# Fitting an antibody to ribosomal protein eL38

The site on large ribosomal subunit protein eL38 considered here poses a mixed chemical problem. Its helices set oily leucines among positively charged side chains, a Pro-Pro-Gly loop presents rigid rings beside backbone carbonyls, and a strand offers more polar backbone. A binder has to cover the nonpolar surface while replacing the hydrogen bonds that any buried polar groups would otherwise make with water.

The target sequence is: PPVSWGWGVGAVVRAQAVVRALSLCFAFQPRKIEEIKDFLLTARRKDAKSVKIKKNKDNVKFKVRCSRYLYTLVITDKEKAEKLKQSLPPGLAVKELK

The starting binder is an antibody Fv, made of VH and VL: VH: EVQLVESGGGLVQPGGSLRLSCAASGFTISAAHMHWVRQAPGKGLEWVASIWVIVGGTSYADSVKGRFTISADTSKNTAYLQMNSLRAEDTAVYYCARFKRLKDNSDSSVYTSTIPYWGQGTLVTVSS VL: DIQMTQSPSSLSASVGDRVTITCRASQSISNYLAWYQQKPGKAPKLLIYSASSLQSGVPSRFSGSRSGTDFTLTISSLQPEDFATYYCQQSSSQQVTFGQGTKVEIK

This is the structural model for those sequences.
């Protein structure tokens, strides 16, 4: 039967498509990283594209964009944040936001 | 003042080994990217190896992979290059270098990395 | 791998001349290109980073520019201390690649 009529078959395909779409939505949400070393290893990945740095009143946020996820590290110690900035991979684009 | 002082070069026979040292002062290597760059007599600059000290990550040029090992001792603020199975083509002046992330003159919100700090080099001669 | 092709390999010039050295990348490296000066027996000295940013302490007669994957180092009025070998270097990847060098000699 080349006709695609079939509520059962069509409903199953649409349900699976919805589940896959929801999974992709979760895949694009920011991921929090807790440790500086893990952030640096993530920034070294071949699919890491850029790092953005946001200095807030009480912390400094580092965000590394990879193909699927945006990974975020929050640092409250400004001296550690400066050391992290200097430790980022040499070829990685780094921008400080205002 | 940032200084890098290489040592350990010398004359060695093919197949031999040497260990180069790069003593750093004026900064702490624990958060640094340290590099070895060599220059054969009359030739251009060739990158050899890098160490990302804080995470222990290393990378090597294909010409030295498997024979050379870069390492660091943070308690001595010193980087090392262990060179094994040396060949005549390894004859060169070996420079220790440090990458640093500098602000772009035209857009101060952007940082780029470059190599503003070099040691004076140590000569390695591999000869029968 | 990113290959850097530098030209010319050598040139002869007189004091006061305008000198241009070109470096071409085998693929896009954005502005992640540096220029170094090296004199015999000495370590390289950083001149230009980020394609056109002048390093502190470097005379303003040195300038850098970019057009696509072509990068240019210009010395607007050559001085006696500028006779040296110049290298370009890309920093857009984890690996470091240098051009083969351009020797600038007195005519």
């Amino acid at each position: 039967p080349p006709v695609s009529w079939g509520w059962g078959v069509g409903a199953v395909v649409r349900a699976q498509a919805v589940v896959r779409a929801l999974s992709l939505c979760f895949a694009f949400q920011p991921r929090k990283i807790e440790e500086i070393k893990d952030f640096l290893l993530t920034a070294r990945r071949k699919d890491a594209k850029s790092v953005k740095i946001k200095k807030n009143k009480d912390n400094v946020k580092f965000k590394v964009r990879c193909s699927r996820y945006l990974y975020t590290l929050v640092i409250t110690d400004k001296e550690k944040a400066e050391k992290l900035k200097q430790s980022l991979p040499p070829g990685l684009a780094v921008k400080e936001l205002k | 003042e940032v200084q890098l002082v290489e040592s350990g070069g010398g004359l060695v026979q093919p197949g031999g080994s040497l260990r180069l040292s790069c003593a750093a002062s004026g900064f702490t290597i624990s958060a640094a990217h340290m590099h070895w760059v060599r220059q054969a007599p009359g030739k251009g600059l060739e990158w050899v190896a890098s160490i990302w000290v804080i995470v222990g990550g290393t990378s090597y040029a294909d010409s030295v992979k498997g024979r050379f090992t870069i390492s660091a001792d943070t308690s001595k603020n010193t980087a090392y290059l262990q060179m094994n199975s040396l060949r005549a083509e390894d004859t060169a002046v070996y420079y220790c270098a440090r990458f640093k992330r500098l602000k772009d003159n035209s857009d101060s919100s952007v940082y780029t990395s470059t190599i503003p700090y070099w040691g004076q080099g140590t000569l390695v001669t591999v000869s029968s | 791998d990113i290959q850097m092709t530098q030209s010319p390999s050598s040139l002869s010039a007189s004091v006061g001349d305008r000198v241009t050295i070109t470096c071409r990348a085998s693929q896009s490296i954005s502005n992640y290109l540096a220029w170094y000066q090296q004199k015999p027996g000495k370590a390289p000295k950083l001149l230009i980073y980020s394609a056109s940013s002048l390093q502190s302490g470097v005379p303003s007669r040195f300038s850098g520019s970019r057009s696509g994957t072509d990068f240019t180092l210009t010395i607007s009025s050559l001085q006696p201390e500028d006779f040296a070998t110049y290298y370009c270097q890309q920093s857009s990847s984890q690996q470091v690649t240098f051009g083969q060098g351009t020797k600038v000699e007195i005519k």

Residues are numbered sequentially along each chain, with no antibody numbering scheme. Nothing here is measured; all structures and effects on binding are computed.

At the start, CDR-H1 and CDR-H2 face the target's helices, while CDR-H3 reaches across the loop and runs along the strand. VL Tyr32 rests against target Ala93. Each step edits the parent, the best design so far, and is judged against it.

## 1. VL S92L

With VL S92L, predicted binding improves. In CDR-L3, Ser92 only grazes target Gly91, and leucine brushes both Pro90 and Gly91. Elsewhere, VH Trp52 trades a packing contact with target Ser87 for a hydrogen bond, VH Lys100 meets target Gln86, and VH Arg101 loses its bond to the backbone of target Leu92.

A longer hydrocarbon side chain may suit the proline-rich loop, although such light contact does not fully explain the gain. The edit is carried forward.

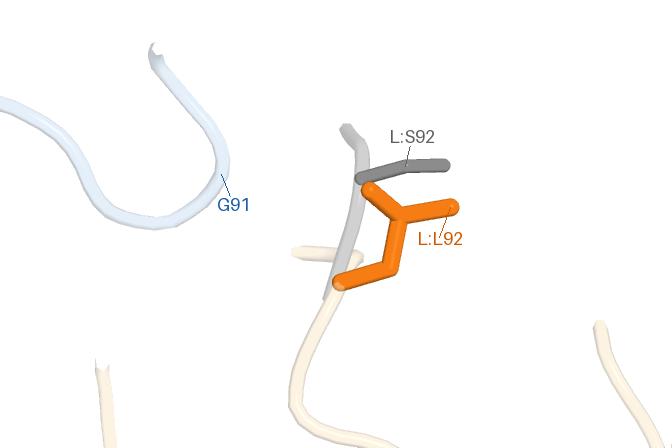
VL S92L beside target Gly91, with the old side chain in gray, the new one in orange and the target in blue. Here and below, any dashes link polar atoms that lie close in one sampled model; only those that persist from model to model count as bonds in the text.

## 2. VH F99M

According to the prediction, VH F99M makes the binder no better or worse at holding the target. Both side chains lie against target Pro90 from CDR-H3, suggesting that a flexible nonpolar chain can stand in for the ring. VH Tyr111 gains packing with target Glu96, while VH His33 and Lys100 lose theirs with target Pro90 and Gln86, respectively. The parent keeps Phe99.

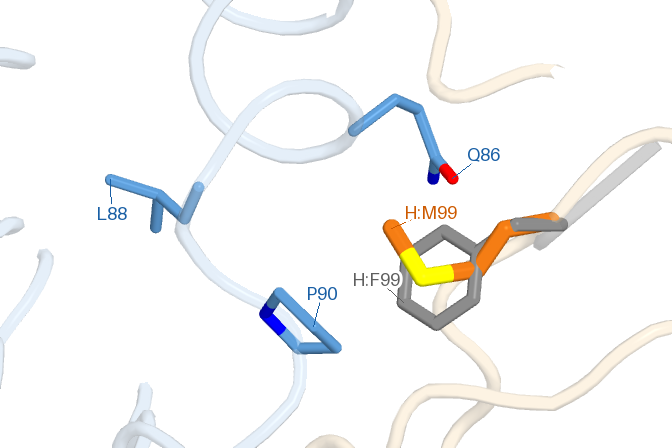
VH F99M with target Gln86, Leu88 and Pro90.

## 3. VH S109Q

VH S109Q is predicted to be unfavorable for binding. Like serine, glutamine at this CDR-H3 position touches target Lys95 and pairs its backbone with that of Glu96, and it also reaches Lys98. VH Arg101 regains its bond to target Leu92, but VH Trp52 loses a hydrogen bond to target Ser87. The local contacts do not explain the decline, and the edit is dropped.

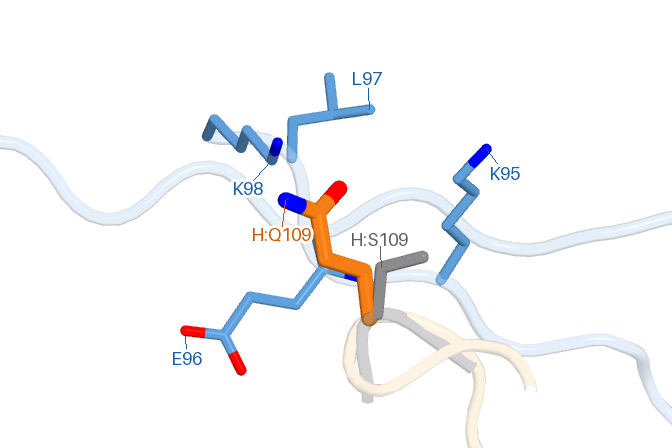
VH S109Q alongside target Lys95, Glu96, Leu97 and Lys98.

## 4. VL L92N

With VL L92N, modelled binding suffers. Asparagine still skims target Gly91 but gives up leucine's faint contact with Pro90. VH Ala31 also loses contact with target Lys83, and VH Trp52 loses a hydrogen bond to target Ser87. Asparagine is close to leucine in size but polar, so hydrocarbon character plausibly matters here. Leu92 stays.

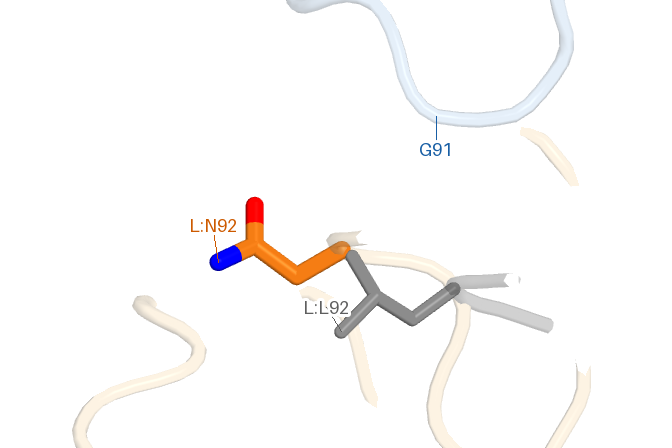
VL L92N beside target Gly91.

## 5. VH K100Q

The prediction has VH K100Q leaving the binder's hold unchanged. Lysine in CDR-H3 lies against target Gln86, whereas glutamine hardly reaches it. Neither that contact nor the positive charge appears to contribute much, and the parent is retained.

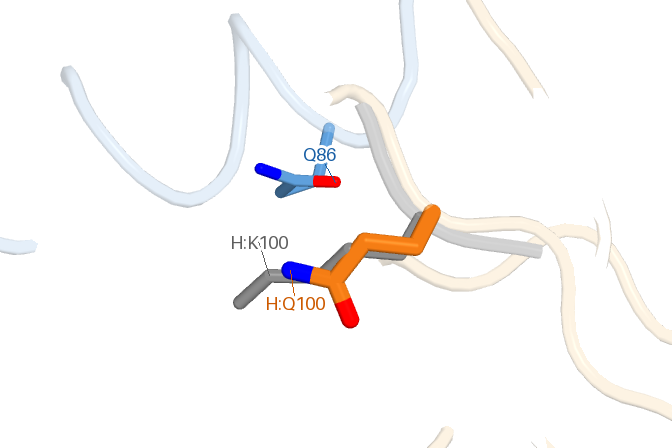
VH K100Q next to target Gln86.

## 6. VL Q94F

VL Q94F is computed to be favorable for binding. Glutamine in CDR-L3 makes only glancing contact with target Pro90, while phenylalanine settles against both Pro89 and Pro90. Aromatic faces pair well with proline rings, burying nonpolar surface and attracting their weakly polarized C–H groups. This probably outweighs the packing lost between VH His33 and target Pro90 and between VH Lys100 and target Gln86. Phe94 joins the parent.

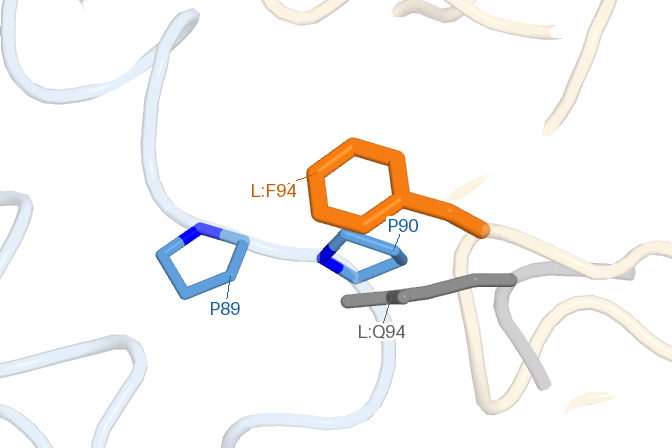
VL Q94F with target Pro89 and Pro90.

## 7. VH S113I

With VH S113I, predicted binding improves. This CDR-H3 serine hydrogen-bonds to the backbone of target Pro90 in the starting design, but in the current parent it merely brushes Pro90 and Gly91. Isoleucine makes firm contact with Pro90. The likely benefit is that a hydroxyl with no steady target partner gives way to nonpolar cover for the ring. The edit is kept.

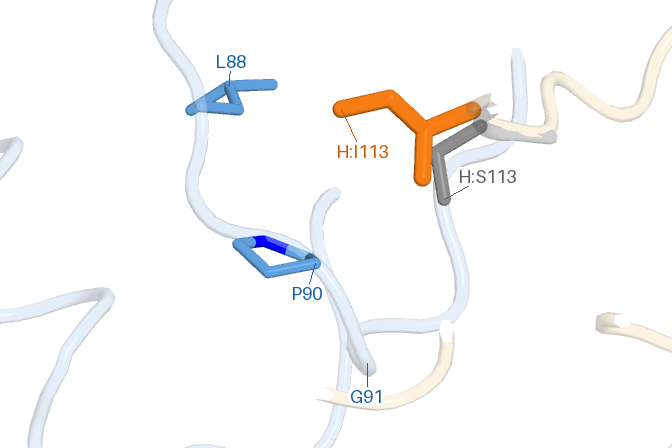
VH S113I with target Leu88, Pro90 and Gly91.

## 8. VH S109R and Y111T

According to the prediction, VH S109R and Y111T together leave the binder holding about as well as the parent. Arg109 keeps serine's contacts but brings a positive charge close to target Lys95. Thr111, also in CDR-H3, gives up tyrosine's packing with target Ile53, Lys85 and Val94 and its hydrogen bonds to Lys85 and Glu96.

Both positions keep their backbone bonds to the target strand, which may be why so much change is tolerated. New contacts, from VH Val55 to target Lys37 and from VL Tyr32 to the backbone of target Ala93, may also compensate. The edits' separate effects are unknown, and neither is kept.

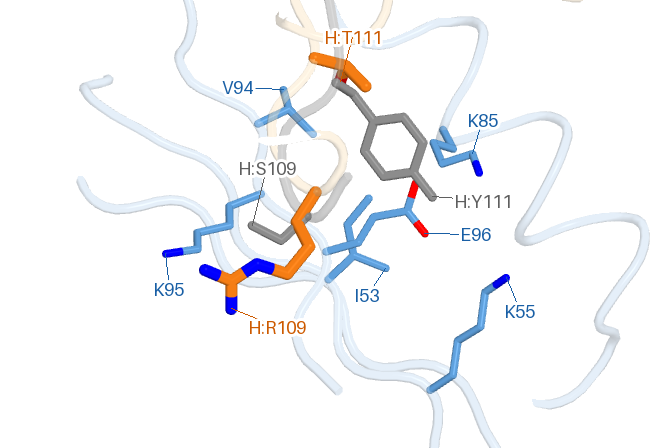
VH S109R and Y111T with target Ile53, Lys55, Lys85, Val94, Lys95 and Glu96.

## 9. VH W52D

VH W52D is predicted to be strongly unfavorable for binding. Tryptophan in CDR-H2 spans target Leu40, Arg44 and Pro89 and hydrogen-bonds to Ser87. With aspartate, the complex cannot be modelled reliably, so no new contacts can be described. A short, charged side chain presumably cannot replace the broad indole ring, even with an arginine nearby. Trp52 stays.

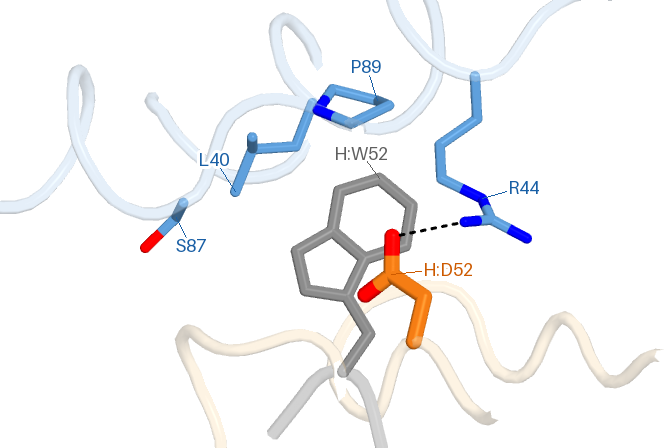
VH W52D with target Leu40, Arg44, Ser87 and Pro89.

## 10. VH A31S

With VH A31S, computed binding is essentially unaffected. Alanine and serine at this CDR-H1 position both touch Lys83 on a target helix, and the added hydroxyl finds no hydrogen bond to the target. The parent keeps Ala31.

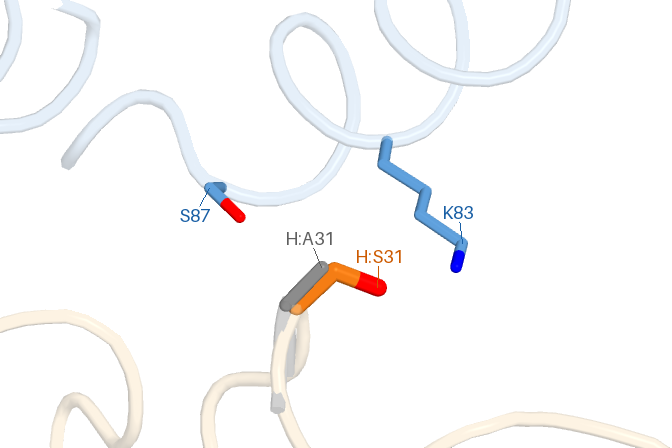
VH A31S near target Lys83 and Ser87.

## 11. VH A31P

In the prediction, VH A31P makes the binder neither better nor worse at holding the target. Proline preserves the contact with target Lys83, and its backbone accepts a hydrogen bond from Ser87. The loop seems to accommodate the compact ring without profiting from it, and the edit is not kept.

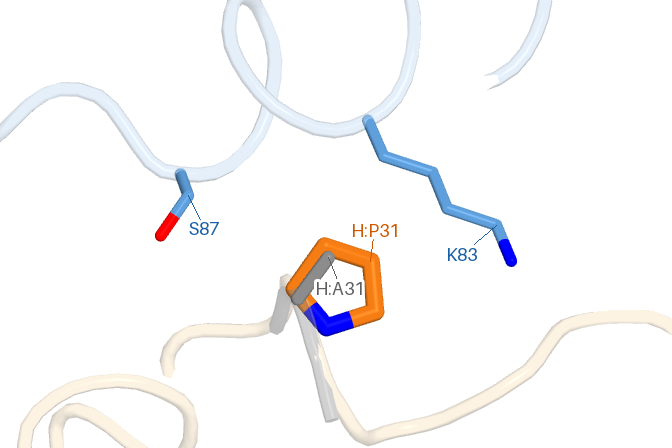
VH A31P near target Lys83 and Ser87.

## 12. VH A31L

VH A31L is highly unfavorable for modelled binding. Leucine keeps the contact with target Lys83 and adds packing and a backbone hydrogen bond with Ser87, while VH Val55 loses touch with target Leu40. Those contacts alone do not explain so large a drop. Since alanine, serine and proline are all tolerated, leucine may be too bulky and may shift the binder against the helices. Ala31 remains.

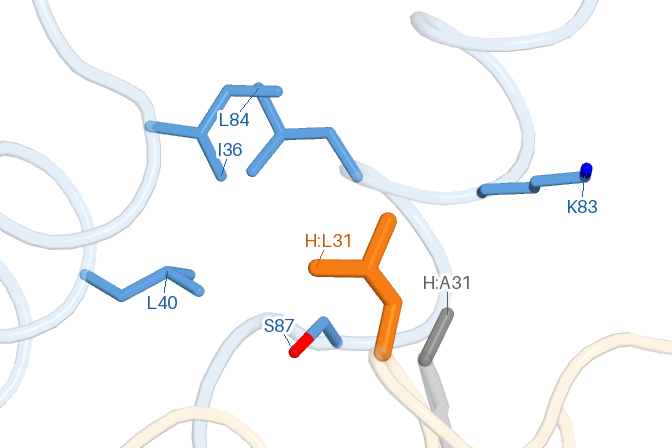
VH A31L with target Ile36, Leu40, Lys83, Leu84 and Ser87.

## 13. VH W52M

With VH W52M, predicted binding suffers greatly. Methionine still meets target Arg44 and Pro89 but loses Leu40 and the hydrogen bonds to Ser87. Other contacts rearrange too: VH His33 gains target Pro89, while VL Tyr32 loses its packing, and VL Leu92 its backbone bond, with target Gly91. Nonpolar character alone seems insufficient, so tryptophan's breadth, rigidity and ring NH probably matter. The edit is discarded.

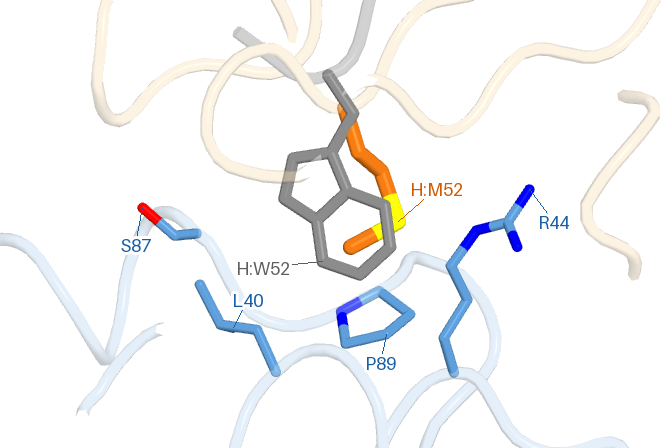
VH W52M with target Leu40, Arg44, Ser87 and Pro89.

## 14. VH W52V and R101H

According to the prediction, VH W52V with R101H makes the binder far worse at holding the target. No trustworthy bound arrangement emerges. In the parent, Arg101 of CDR-H3 hydrogen-bonds to the backbone of target Lys85, Leu88 and Pro89, where a helix runs into the loop, and lies against Val94.

Histidine lacks arginine's reach and its array of donors, and valine offers little of tryptophan's surface. Because other replacements of Trp52 are very damaging alone, the cost of R101H cannot be separated out. Both edits are dropped.

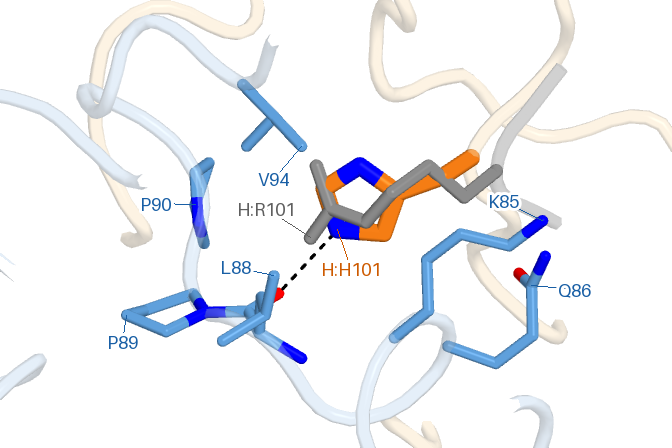
VH R101H with target Lys85, Gln86, Leu88, Pro89, Pro90 and Val94.

## 15. VH I113T and VL S91D

The pair VH I113T and VL S91D is predicted to be unfavorable for binding. Threonine loses isoleucine's contact with target Pro90 and finds no lasting substitute. Aspartate in CDR-L3, like serine, only skirts target Pro90 and Gly91. Uncovering the proline, placing a charge beside it, or both could explain the decline, which comes despite a new salt bridge from VH Lys103 to target Glu96. The parent stands.

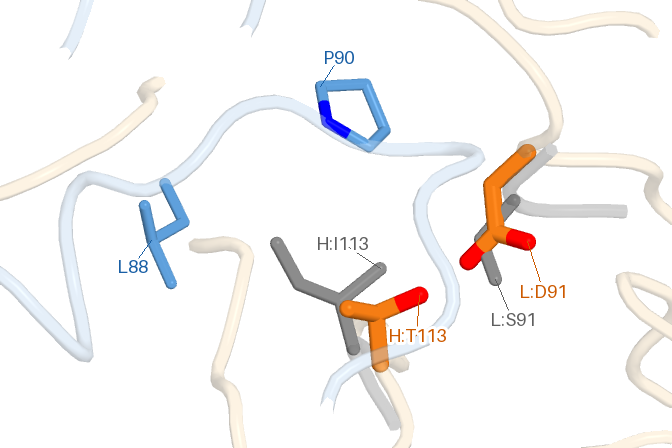
VH I113T and VL S91D with target Leu88 and Pro90.

## 16. VL L92K

With VL L92K, expected binding is about the same. In the current parent, Leu92 rests against target Gly91 and shares a backbone hydrogen bond with it. Lysine keeps both interactions and adds a side-chain bond to that glycine's backbone. The salt bridge from VH Lys103 to target Glu96 appears, and VH Val55 loses target Leu41.

Lysine's long hydrocarbon stem may substitute for leucine in a way that serine and asparagine cannot. The parent keeps Leu92.

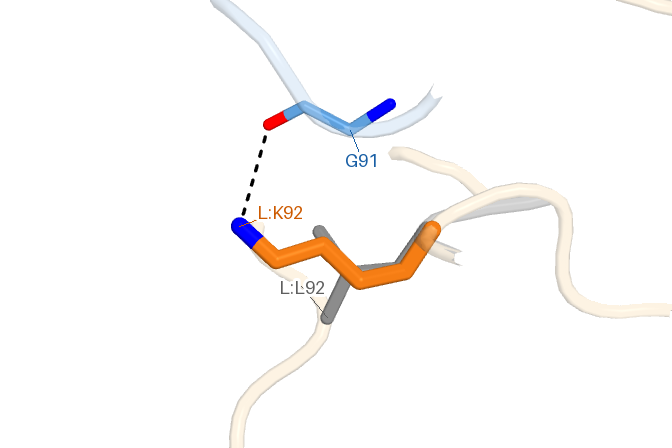
VL L92K beside target Gly91.

## 17. VH V55L and G57E

The prediction has VH V55L and G57E together making the binder better at holding the target. In CDR-H2, Val55 touches target Leu40 and Leu41, whereas leucine touches Lys37 and Leu40. Gly57 has no persistent target contact, but glutamate lies along target Arg44 and forms a salt bridge with it. VH Lys103 also pairs with target Glu96.

Charge pairing and a better fit to the helix are both plausible causes, and neither edit can be credited alone. Both are carried forward.

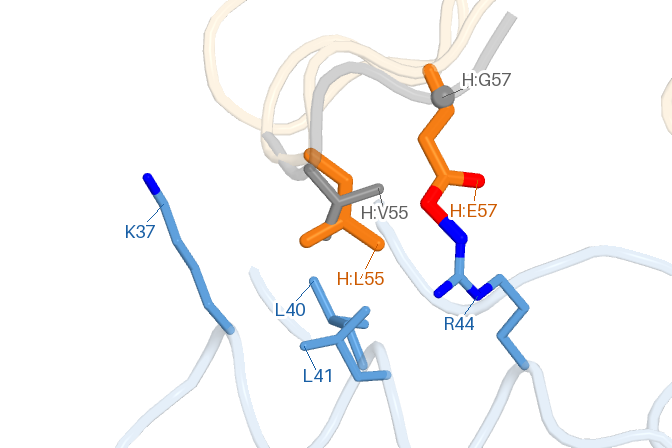
VH V55L and G57E with target Lys37, Leu40, Leu41 and Arg44.

## The resulting design

The best design combines VL S92L and Q94F with VH V55L, G57E and S113I. It is predicted to bind far better than the starting antibody, and its interface is modelled with confidence.

Its sequence is: VH: EVQLVESGGGLVQPGGSLRLSCAASGFTISAAHMHWVRQAPGKGLEWVASIWVILGETSYADSVKGRFTISADTSKNTAYLQMNSLRAEDTAVYYCARFKRLKDNSDSSVYTITIPYWGQGTLVTVSS VL: DIQMTQSPSSLSASVGDRVTITCRASQSISNYLAWYQQKPGKAPKLLIYSASSLQSGVPSRFSGSRSGTDFTLTISSLQPEDFATYYCQQSLSFQVTFGQGTKVEIK

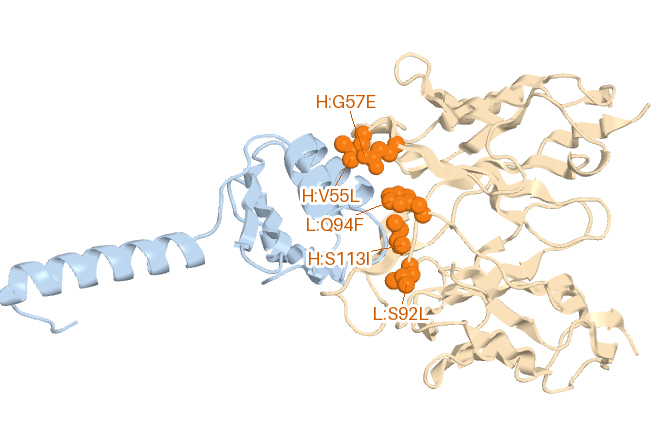
The whole final complex, with the target in pale blue, the binder in pale orange and side chains that differ from the start as orange spheres.

## What this target wants from a binder

The predictions favor nonpolar cover for the target's loop from Pro89 to Gly91: an aromatic ring at VL 94, isoleucine at VH 113, and phenylalanine or methionine at VH 99. At VL 92, leucine and lysine both serve, while short polar side chains fare worse.

Against the helices, they favor tryptophan at VH 52, where every design with a replacement is far worse, and a compact residue at VH 31. VH Leu55 and Glu57 are favored as a pair, setting hydrocarbon against target Leu40 and a negative charge beside target Arg44.

The modelled interface also keeps partners for the target's backbone. VH His33 and Arg101 bond to it where the helix meets the loop, though neither is edited alone. VH 109 and 111 pair with the strand through their own backbones, and serine and tyrosine remain reasonable choices there.

The predictions argue against replacing VH Trp52, placing leucine at VH 31 or glutamine at VH 109, and combining threonine at VH 113 with aspartate at VL 91 beside the prolines.